A lone tryptophan, set in a strand among aliphatic side chains, marked the binding site on the Uma2 family endonuclease of Megamonas hypermegale. The structures and outcomes described here are all computed predictions, untested by experiment.

Target sequence: AASDVYKRQEDGIHGAPDLVVEVLSFGTASRDRGKKKDAYEKAGVKEYWIVDTIRKSVEVYLNENNHFYLDNVYEYMTDEEIAENAALPDNDVNKVIVNNEIKVSICEGLVINLKDIFNKI

Starting minibinder, 66 residues: MSKELEKEAKKILKDNPNISLEEDKEYGNFFIKFKGPITKEQKKVVLRMAKMLAEEVRKERLKAAQ

Folding the sequences together gives this model.
Amino acid sequence: AASDVYKRQEDGIHGAPDLVVEVLSFGTASRDRGKKKDAYEKAGVKEYWIVDTIRKSVEVYLNENNHFYLDNVYEYMTDEEIAENAALPDNDVNKVIVNNEIKVSICEGLVINLKDIFNKI
Amino acid sequence: MSKELEKEAKKILKDNPNISLEEDKEYGNFFIKFKGPITKEQKKVVLRMAKMLAEEVRKERLKAAQ
Repeated sequence: AASDVYKRQEDGIHGAPDLVVEVLSFGTASRDRGKKKDAYEKAGVKEYWIVDTIRKSVEVYLNENNHFYLDNVYEYMTDEEIAENAALPDNDVNKVIVNNEIKVSICEGLVINLKDIFNKI
Repeated sequence: MSKELEKEAKKILKDNPNISLEEDKEYGNFFIKFKGPITKEQKKVVLRMAKMLAEEVRKERLKAAQ
């Protein structure tokens, strides 16, 4: 089918965008993850997200002085995974801190439940 | 992209001329690009679109794994 809803609006965006969100396909090889990152960095993109639909994660890079730095990585965990993690001994190398991962603010007090991004269909 | 998601994405893009959606045909990744002040409200719109695309990617993966 000739779906072109994914095409950019030619009149709406000129020059470098301020925010880019890359949503990875299932078939993306790991080394292709974020391959345009350097180009966006040089172009002056202010904020760049990589949404990994396999890992159910969002990496957020912020641009300061033409240099992207990793601001945070948000990982979605199911209720079962959260409970399993909480049951791990405190010294287990696989135990993660999850206090803010169910409802995570990505900007200025906005609370986003990662479940809303990665919920099952 | 499913018809329901395609219809909603078209509405978002029509209502938000400062947002564009691009697909990298070689790898199939989607890029949501936004130009303008990065405010809380604009991030909500972008995240709604990101959710829709993530759902579509998962659906296509399931179909491809038949």

The binder's second strand paired through its backbone with target D18, L19, V21 and V23, while its second helix lay across target W49, I112 and I117. Each round edited the template, meaning the best design so far. Residues belong to the binder unless marked as the target's.

## Round 1: Positions 34 and 51

F34L and K51R left predicted binding unchanged and were not kept. In the second strand, leucine preserved phenylalanine's backbone hydrogen bonds and packing against target L19. In the second helix, arginine rested more fully on target I117 than lysine had, but I38 lost contact with target L19.

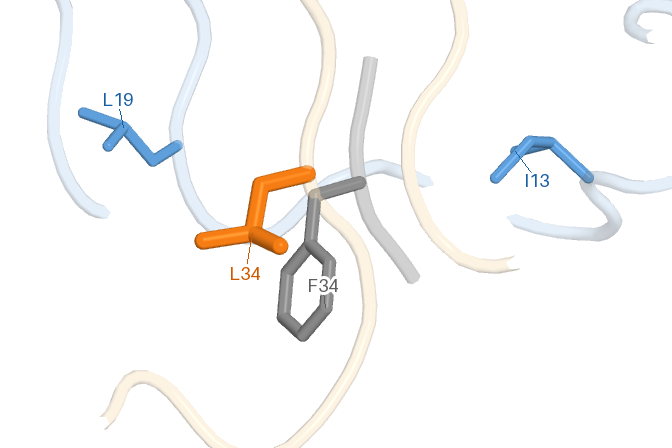
F34L is shown near target I13 and L19, with the old side chain gray, the new one orange and target residues blue. Dashes in these pictures mark polar contacts in a single prediction; only those that persist from model to model count as bonds in the text.

## Round 2: Positions 28 and 38

G28A with I38R was computed to be unfavorable, so the template stayed. The binder adopted a different pose, in which strand residue A28 paired with target V23. Loop residue I38 had touched target L19, whereas arginine found no stable partner, perhaps because a charge suited that nonpolar surface poorly.

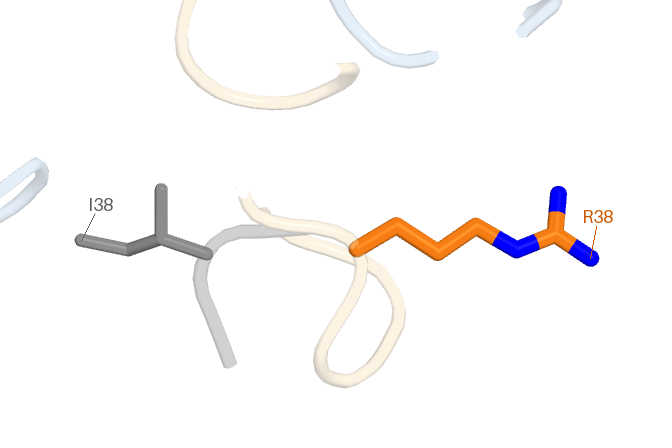
I38R is shown with the old binder laid onto the new pose and no target residue near enough to draw.

## Round 3: Positions 27, 29, 32 and 51

Together, Y27S, N29D, I32V and K51R were predicted to boost binding, and all entered the template. Strand residue D29 kept asparagine's hydrogen bonds to target S25, lost those to target E22 and T28, and formed a salt bridge with target R33. R51 hydrogen-bonded to the backbone of target I117 and N119. S27 and V32 gave up packing but retained their backbone bonds. The new polar contacts plausibly outweighed these losses and the like charge of target E22 near D29, although no edit was isolated.

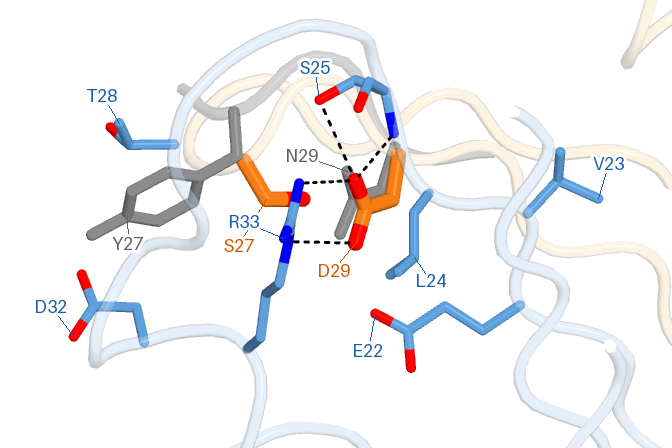
N29D and Y27S are shown with target E22, S25, T28, D32 and R33.

## Round 4: Positions 20, 21, 38 and 58

The predicted effect of S20D, L21F, I38P and R58S was negative, and they were dropped. The pose changed, and positions 20 and 21 in the first strand lost their faint contacts. Proline met target C107 where isoleucine had covered target I106 and L110, while serine scarcely reached target I121, arginine's former partner. Lost packing may have contributed.

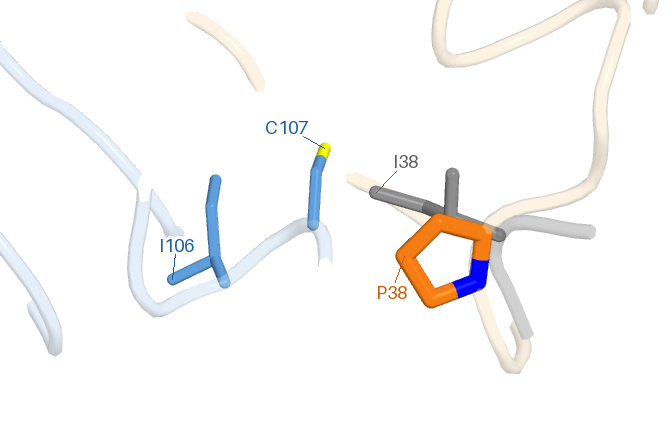
I38P is shown near target I106 and C107, with the old binder laid onto the new pose.

## Round 5: Positions 47 and 65

With L47A and A65L, both in the second helix, predicted binding improved, and both were carried forward. Alanine only grazed target I112, D116 and I117, against which leucine had packed, and position 65 had no lasting contact before or after. V46 now reached target W49, and L13 met target Q9. A smaller residue 47 may have let the helix settle differently, but a contribution from A65L could not be excluded.

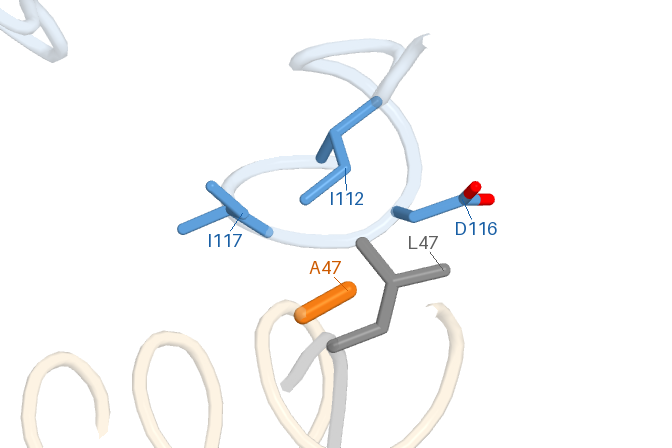
L47A is shown with target I112, D116 and I117.

## Round 6: Positions 30, 34, 43 and 47

F30W, F34V, K43R and A47L were predicted to diminish binding and were discarded. Both strand edits preserved backbone pairing. In the helix, R43 exchanged a hydrogen bond to the backbone of target V111 for a salt bridge with target E47, and leucine again packed against target W49, I112 and I117. Restoring that bulk may have undone the previous gain; L13 also lost target Q9.

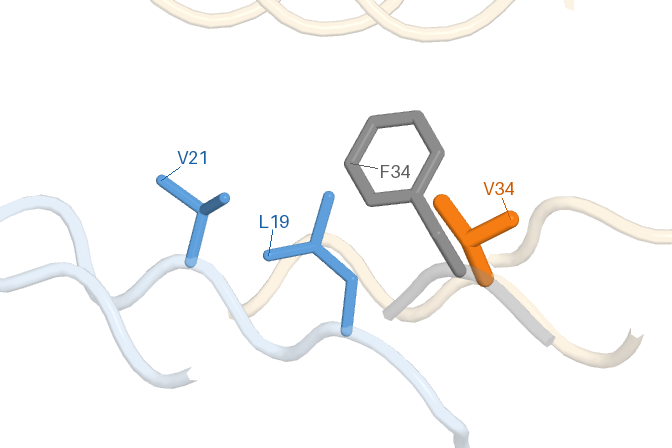
F34V is shown beside target L19 and V21.

## Round 7: Positions 33 and 34

The predicted effect of K33I and F34L was neutral, and the template stood. Isoleucine retained contact with target P17 but surrendered lysine's salt bridge to target E10 and hydrogen bond to target Y40. L34 matched phenylalanine's contacts. The polar interactions of K33 therefore appeared dispensable.

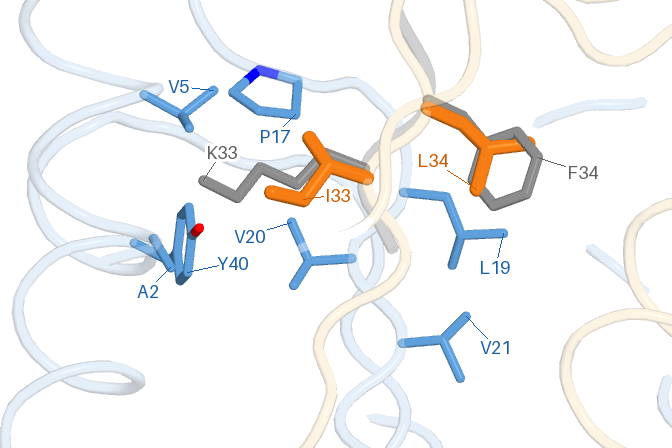
K33I and F34L are shown with target P17, L19, V20, V21 and Y40.

## Round 8: Positions 13 and 34

L13F with F34L reduced predicted binding, and neither was retained. In the first helix, F13 lay against target Y6 instead of target Q9. L34 kept its backbone bonds but no longer packed against target L19, and V46 lost target W49 and I112. Since F34L had appeared in two neutral rounds, L13F or the combination seemed the likelier cause.

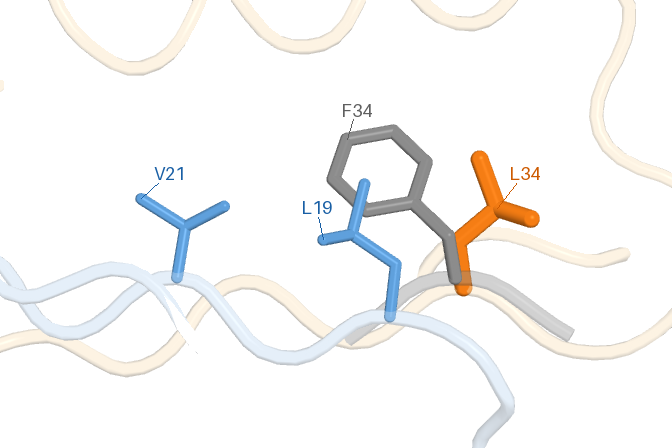
F34L is shown beside target L19 and V21.

## Round 9: Positions 32 and 34

V32L and F34H were computed to be unfavorable and were set aside. Strand pairing survived, and L32 added packing against target V21. However, histidine lost phenylalanine's packing against target L19, and V46 parted from target W49 and I112. A more polar ring may have fitted this hydrophobic patch poorly.

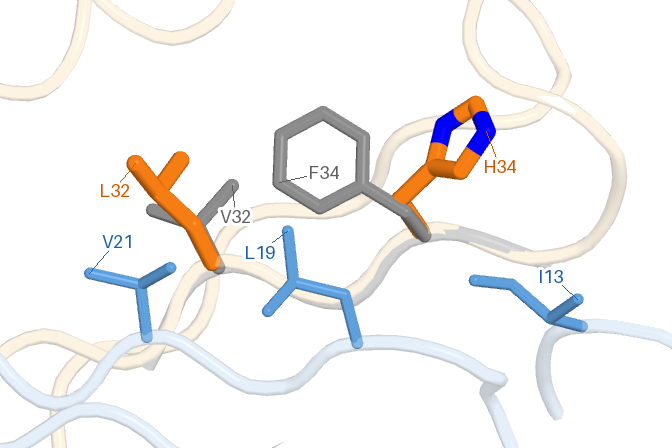
F34H and V32L are shown with target I13, L19 and V21.

## Round 10: Positions 55 and 60

After E55A and E60H, predicted binding was essentially unchanged, so the template remained. The two helix glutamates had rested against target I121 and F26, respectively. Alanine barely reached its partner and histidine had none, suggesting that those contacts contributed little.

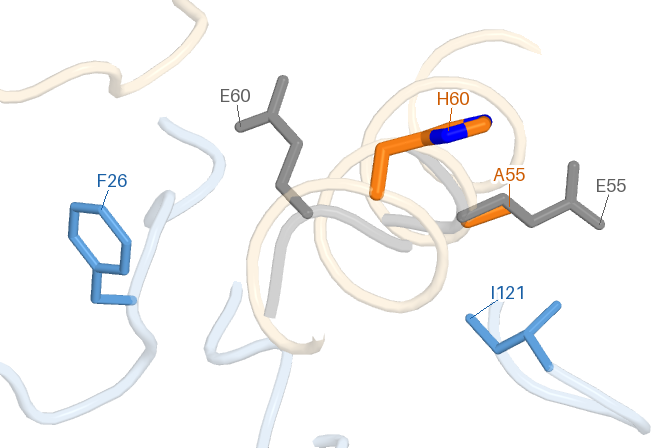
E55A and E60H are shown with target F26 and I121.

## Round 11: Positions 22 and 29

E22D and D29V had a strongly negative predicted effect and were rejected. In a different pose, the shorter D22 lacked the salt bridge from binder E22 to target K36. Valine merely touched target E22, its side chain unable to reproduce aspartate's bonds to target S25 and R33. Losing these polar anchors probably dislodged the binder, though their shares could not be separated.

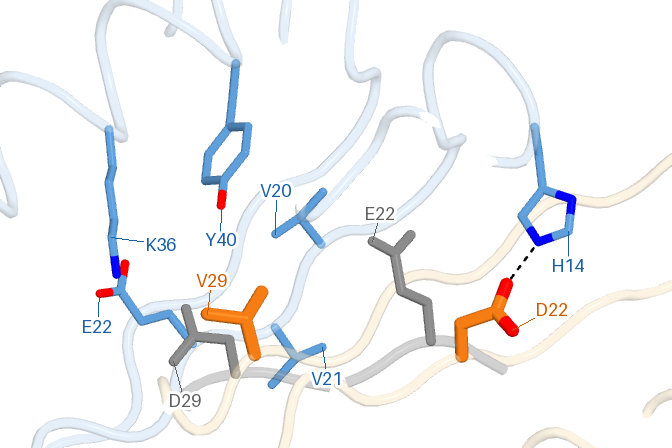
D29V and E22D are shown near target E22, K36 and Y40, with the old binder laid onto the new pose.

## Round 12: Positions 33 and 58

K33I with R58E was computed to be favorable and gave a new template. I33 traded lysine's polar bonds for a nonpolar fit against target P17 and V20. E58 still touched target I121 and lost arginine's hydrogen bond to the backbone of target T53, but removed a positive charge near target K56. Because K33I had been neutral alongside F34L, relief of this repulsion was a plausible explanation.

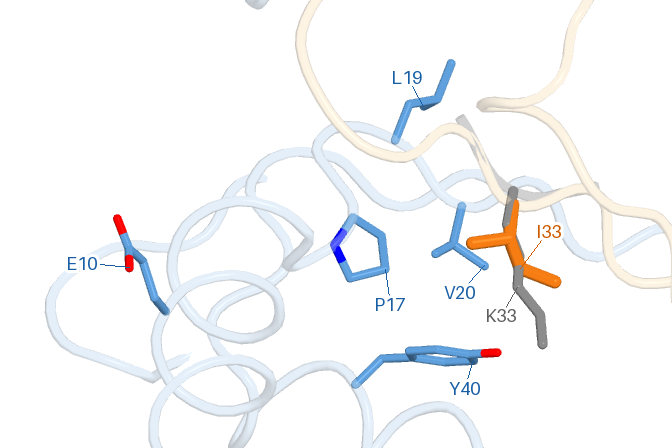
K33I is shown with target E10, P17, L19, V20 and Y40.

## Round 13: Positions 32 and 51

V32A and R51E made no appreciable difference to predicted binding and were not adopted. Alanine maintained backbone pairing with target V21. Glutamate lost arginine's hydrogen bonds to the target backbone but lay against target D116, I117 and K120, which may have compensated.

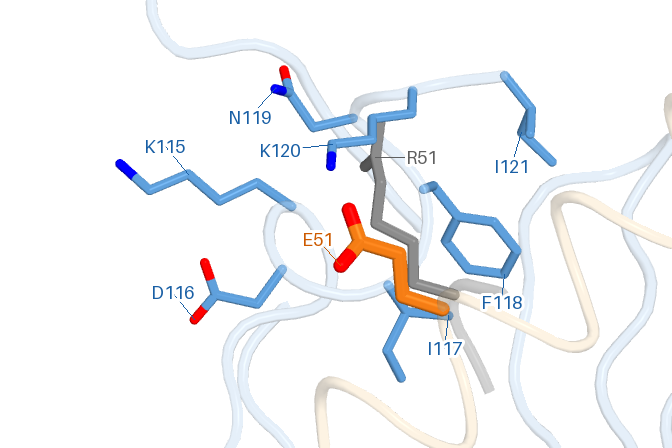
R51E is shown beside the target segment from K115 to I121.

## Round 14: Positions 31 and 55

F31Y and E55H were computed to be neutral, leaving the template in place. Tyrosine kept the ring's contacts with target E22, K36 and Y40 and added a hydrogen bond to target E22. Histidine, like glutamate, touched target I121. The added bond may only have repaid the cost of displacing water.

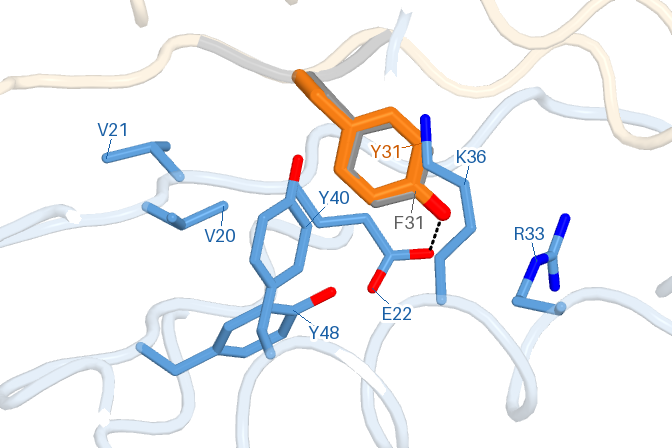
F31Y is shown among target E22, R33, K36, Y40 and Y48.

## Round 15: Positions 47 and 54

A47G and A54K were predicted to diminish binding sharply and were discarded. The pose shifted, glycine lost alanine's contact with target I112, and lysine reached target I121 and the backbone of target T53. Meanwhile K43, V46 and A50 lost target C107, W49 and I117, respectively. Glycine may have destabilized the helix, or the long lysine may have levered it away.

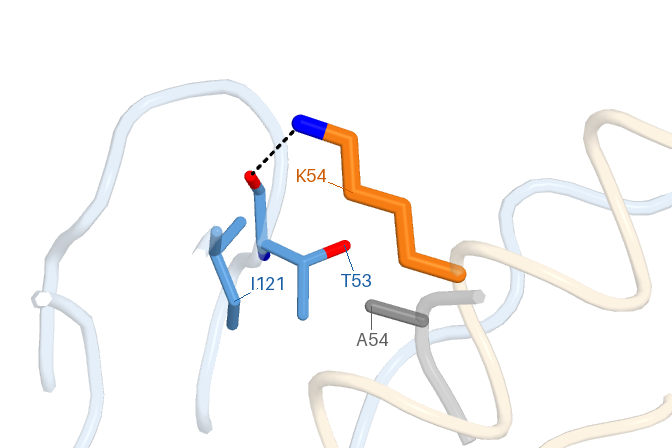
A54K is shown near target T53 and I121, with the old binder laid onto the new pose.

## Round 16: Positions 27, 28, 43 and 46

Predicted binding held level with S27V, G28T, K43V and V46I, and none was kept. V27 added packing against target D32 and R33, T28 hydrogen-bonded to target S25, and V43 added target I112. I46 occupied valine's place against target L19, W49 and I112. The contacts did not explain the lack of gain.

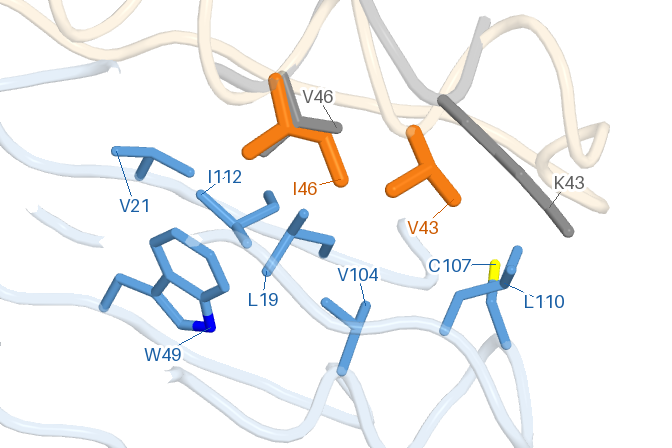
V46I and K43V are shown with target L19, W49, C107, L110 and I112.

## Round 17: Positions 24 and 34

D24W and F34W had a neutral predicted effect and were not carried forward. In the first strand, W24 lost the salt bridge to target K36 but lay against target D32 and K36, perhaps an even trade. W34 preserved strand pairing and packing against target L19, suggesting room for a larger ring.

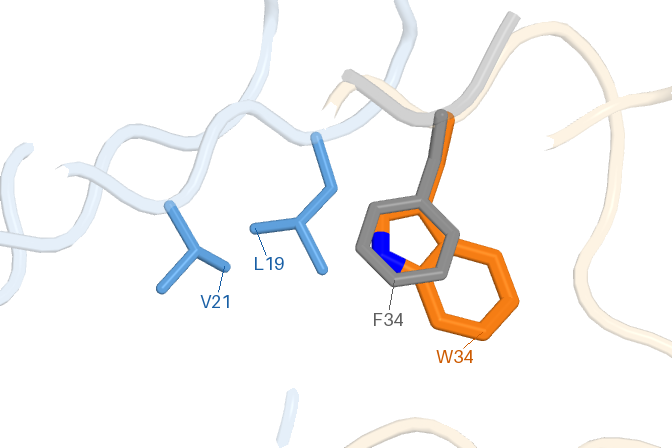
F34W is shown beside target L19 and V21.

## Round 18: Positions 24 and 38

D24A and I38K greatly reduced predicted binding and were rejected. The binder took another pose, with A24 detached from target K36. K38 only brushed target S25, whereas isoleucine had sat against target I106 and C107. As in rounds 2 and 4, replacing I38 accompanied a changed pose, although the lost salt bridge could also have mattered.

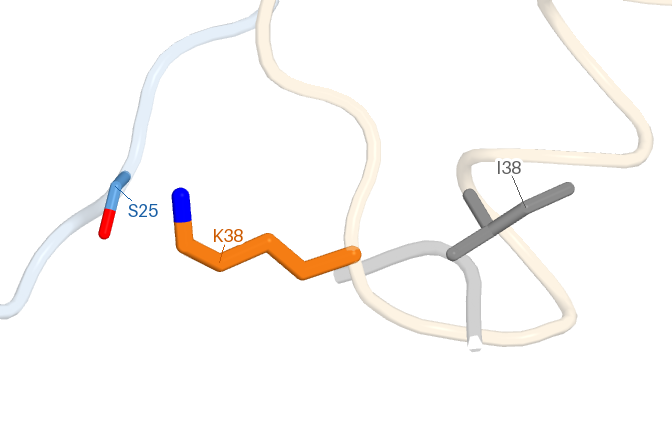
I38K is shown near target S25, with the old binder laid onto the new pose.

## The resulting design

The best design was the template from round 12, with predicted binding much improved over the start. It carried Y27S, N29D, I32V, K33I, L47A, K51R, R58E and A65L, and its interface was modelled with confidence.

Final sequence: MSKELEKEAKKILKDNPNISLEEDKESGDFFVIFKGPITKEQKKVVARMARMLAEEVEKERLKALQ

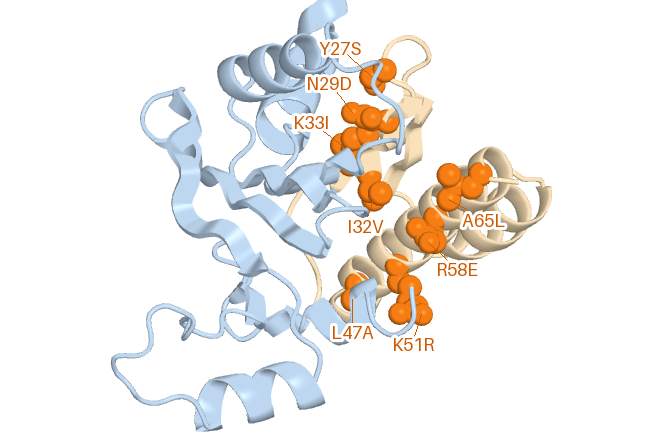
The final complex is shown with the target pale blue, the binder pale orange and side chains that differ from the start as orange spheres.

The predictions favored a strand paired with the target through the backbones of positions 30, 32 and 34. Position 32 tolerated small side chains, and position 31 either phenylalanine or tyrosine. Position 34 appeared to suit a sizable hydrophobic residue against target L19. The preferred polar anchors were aspartate at 29, facing target S25 and R33, and acids at 22 and 24, facing target K36, although tryptophan was tolerated at 24.

Beyond the strand, the predictions favored isoleucine at 38, valine or isoleucine at 46 against target W49, alanines at 47 and 54, and glutamate at 58 in place of a positive charge near target K56. With the caution that edits always came in groups, they argued against a charge or proline at 38, valine at 29, histidine at 34, and glycine at 47 combined with lysine at 54.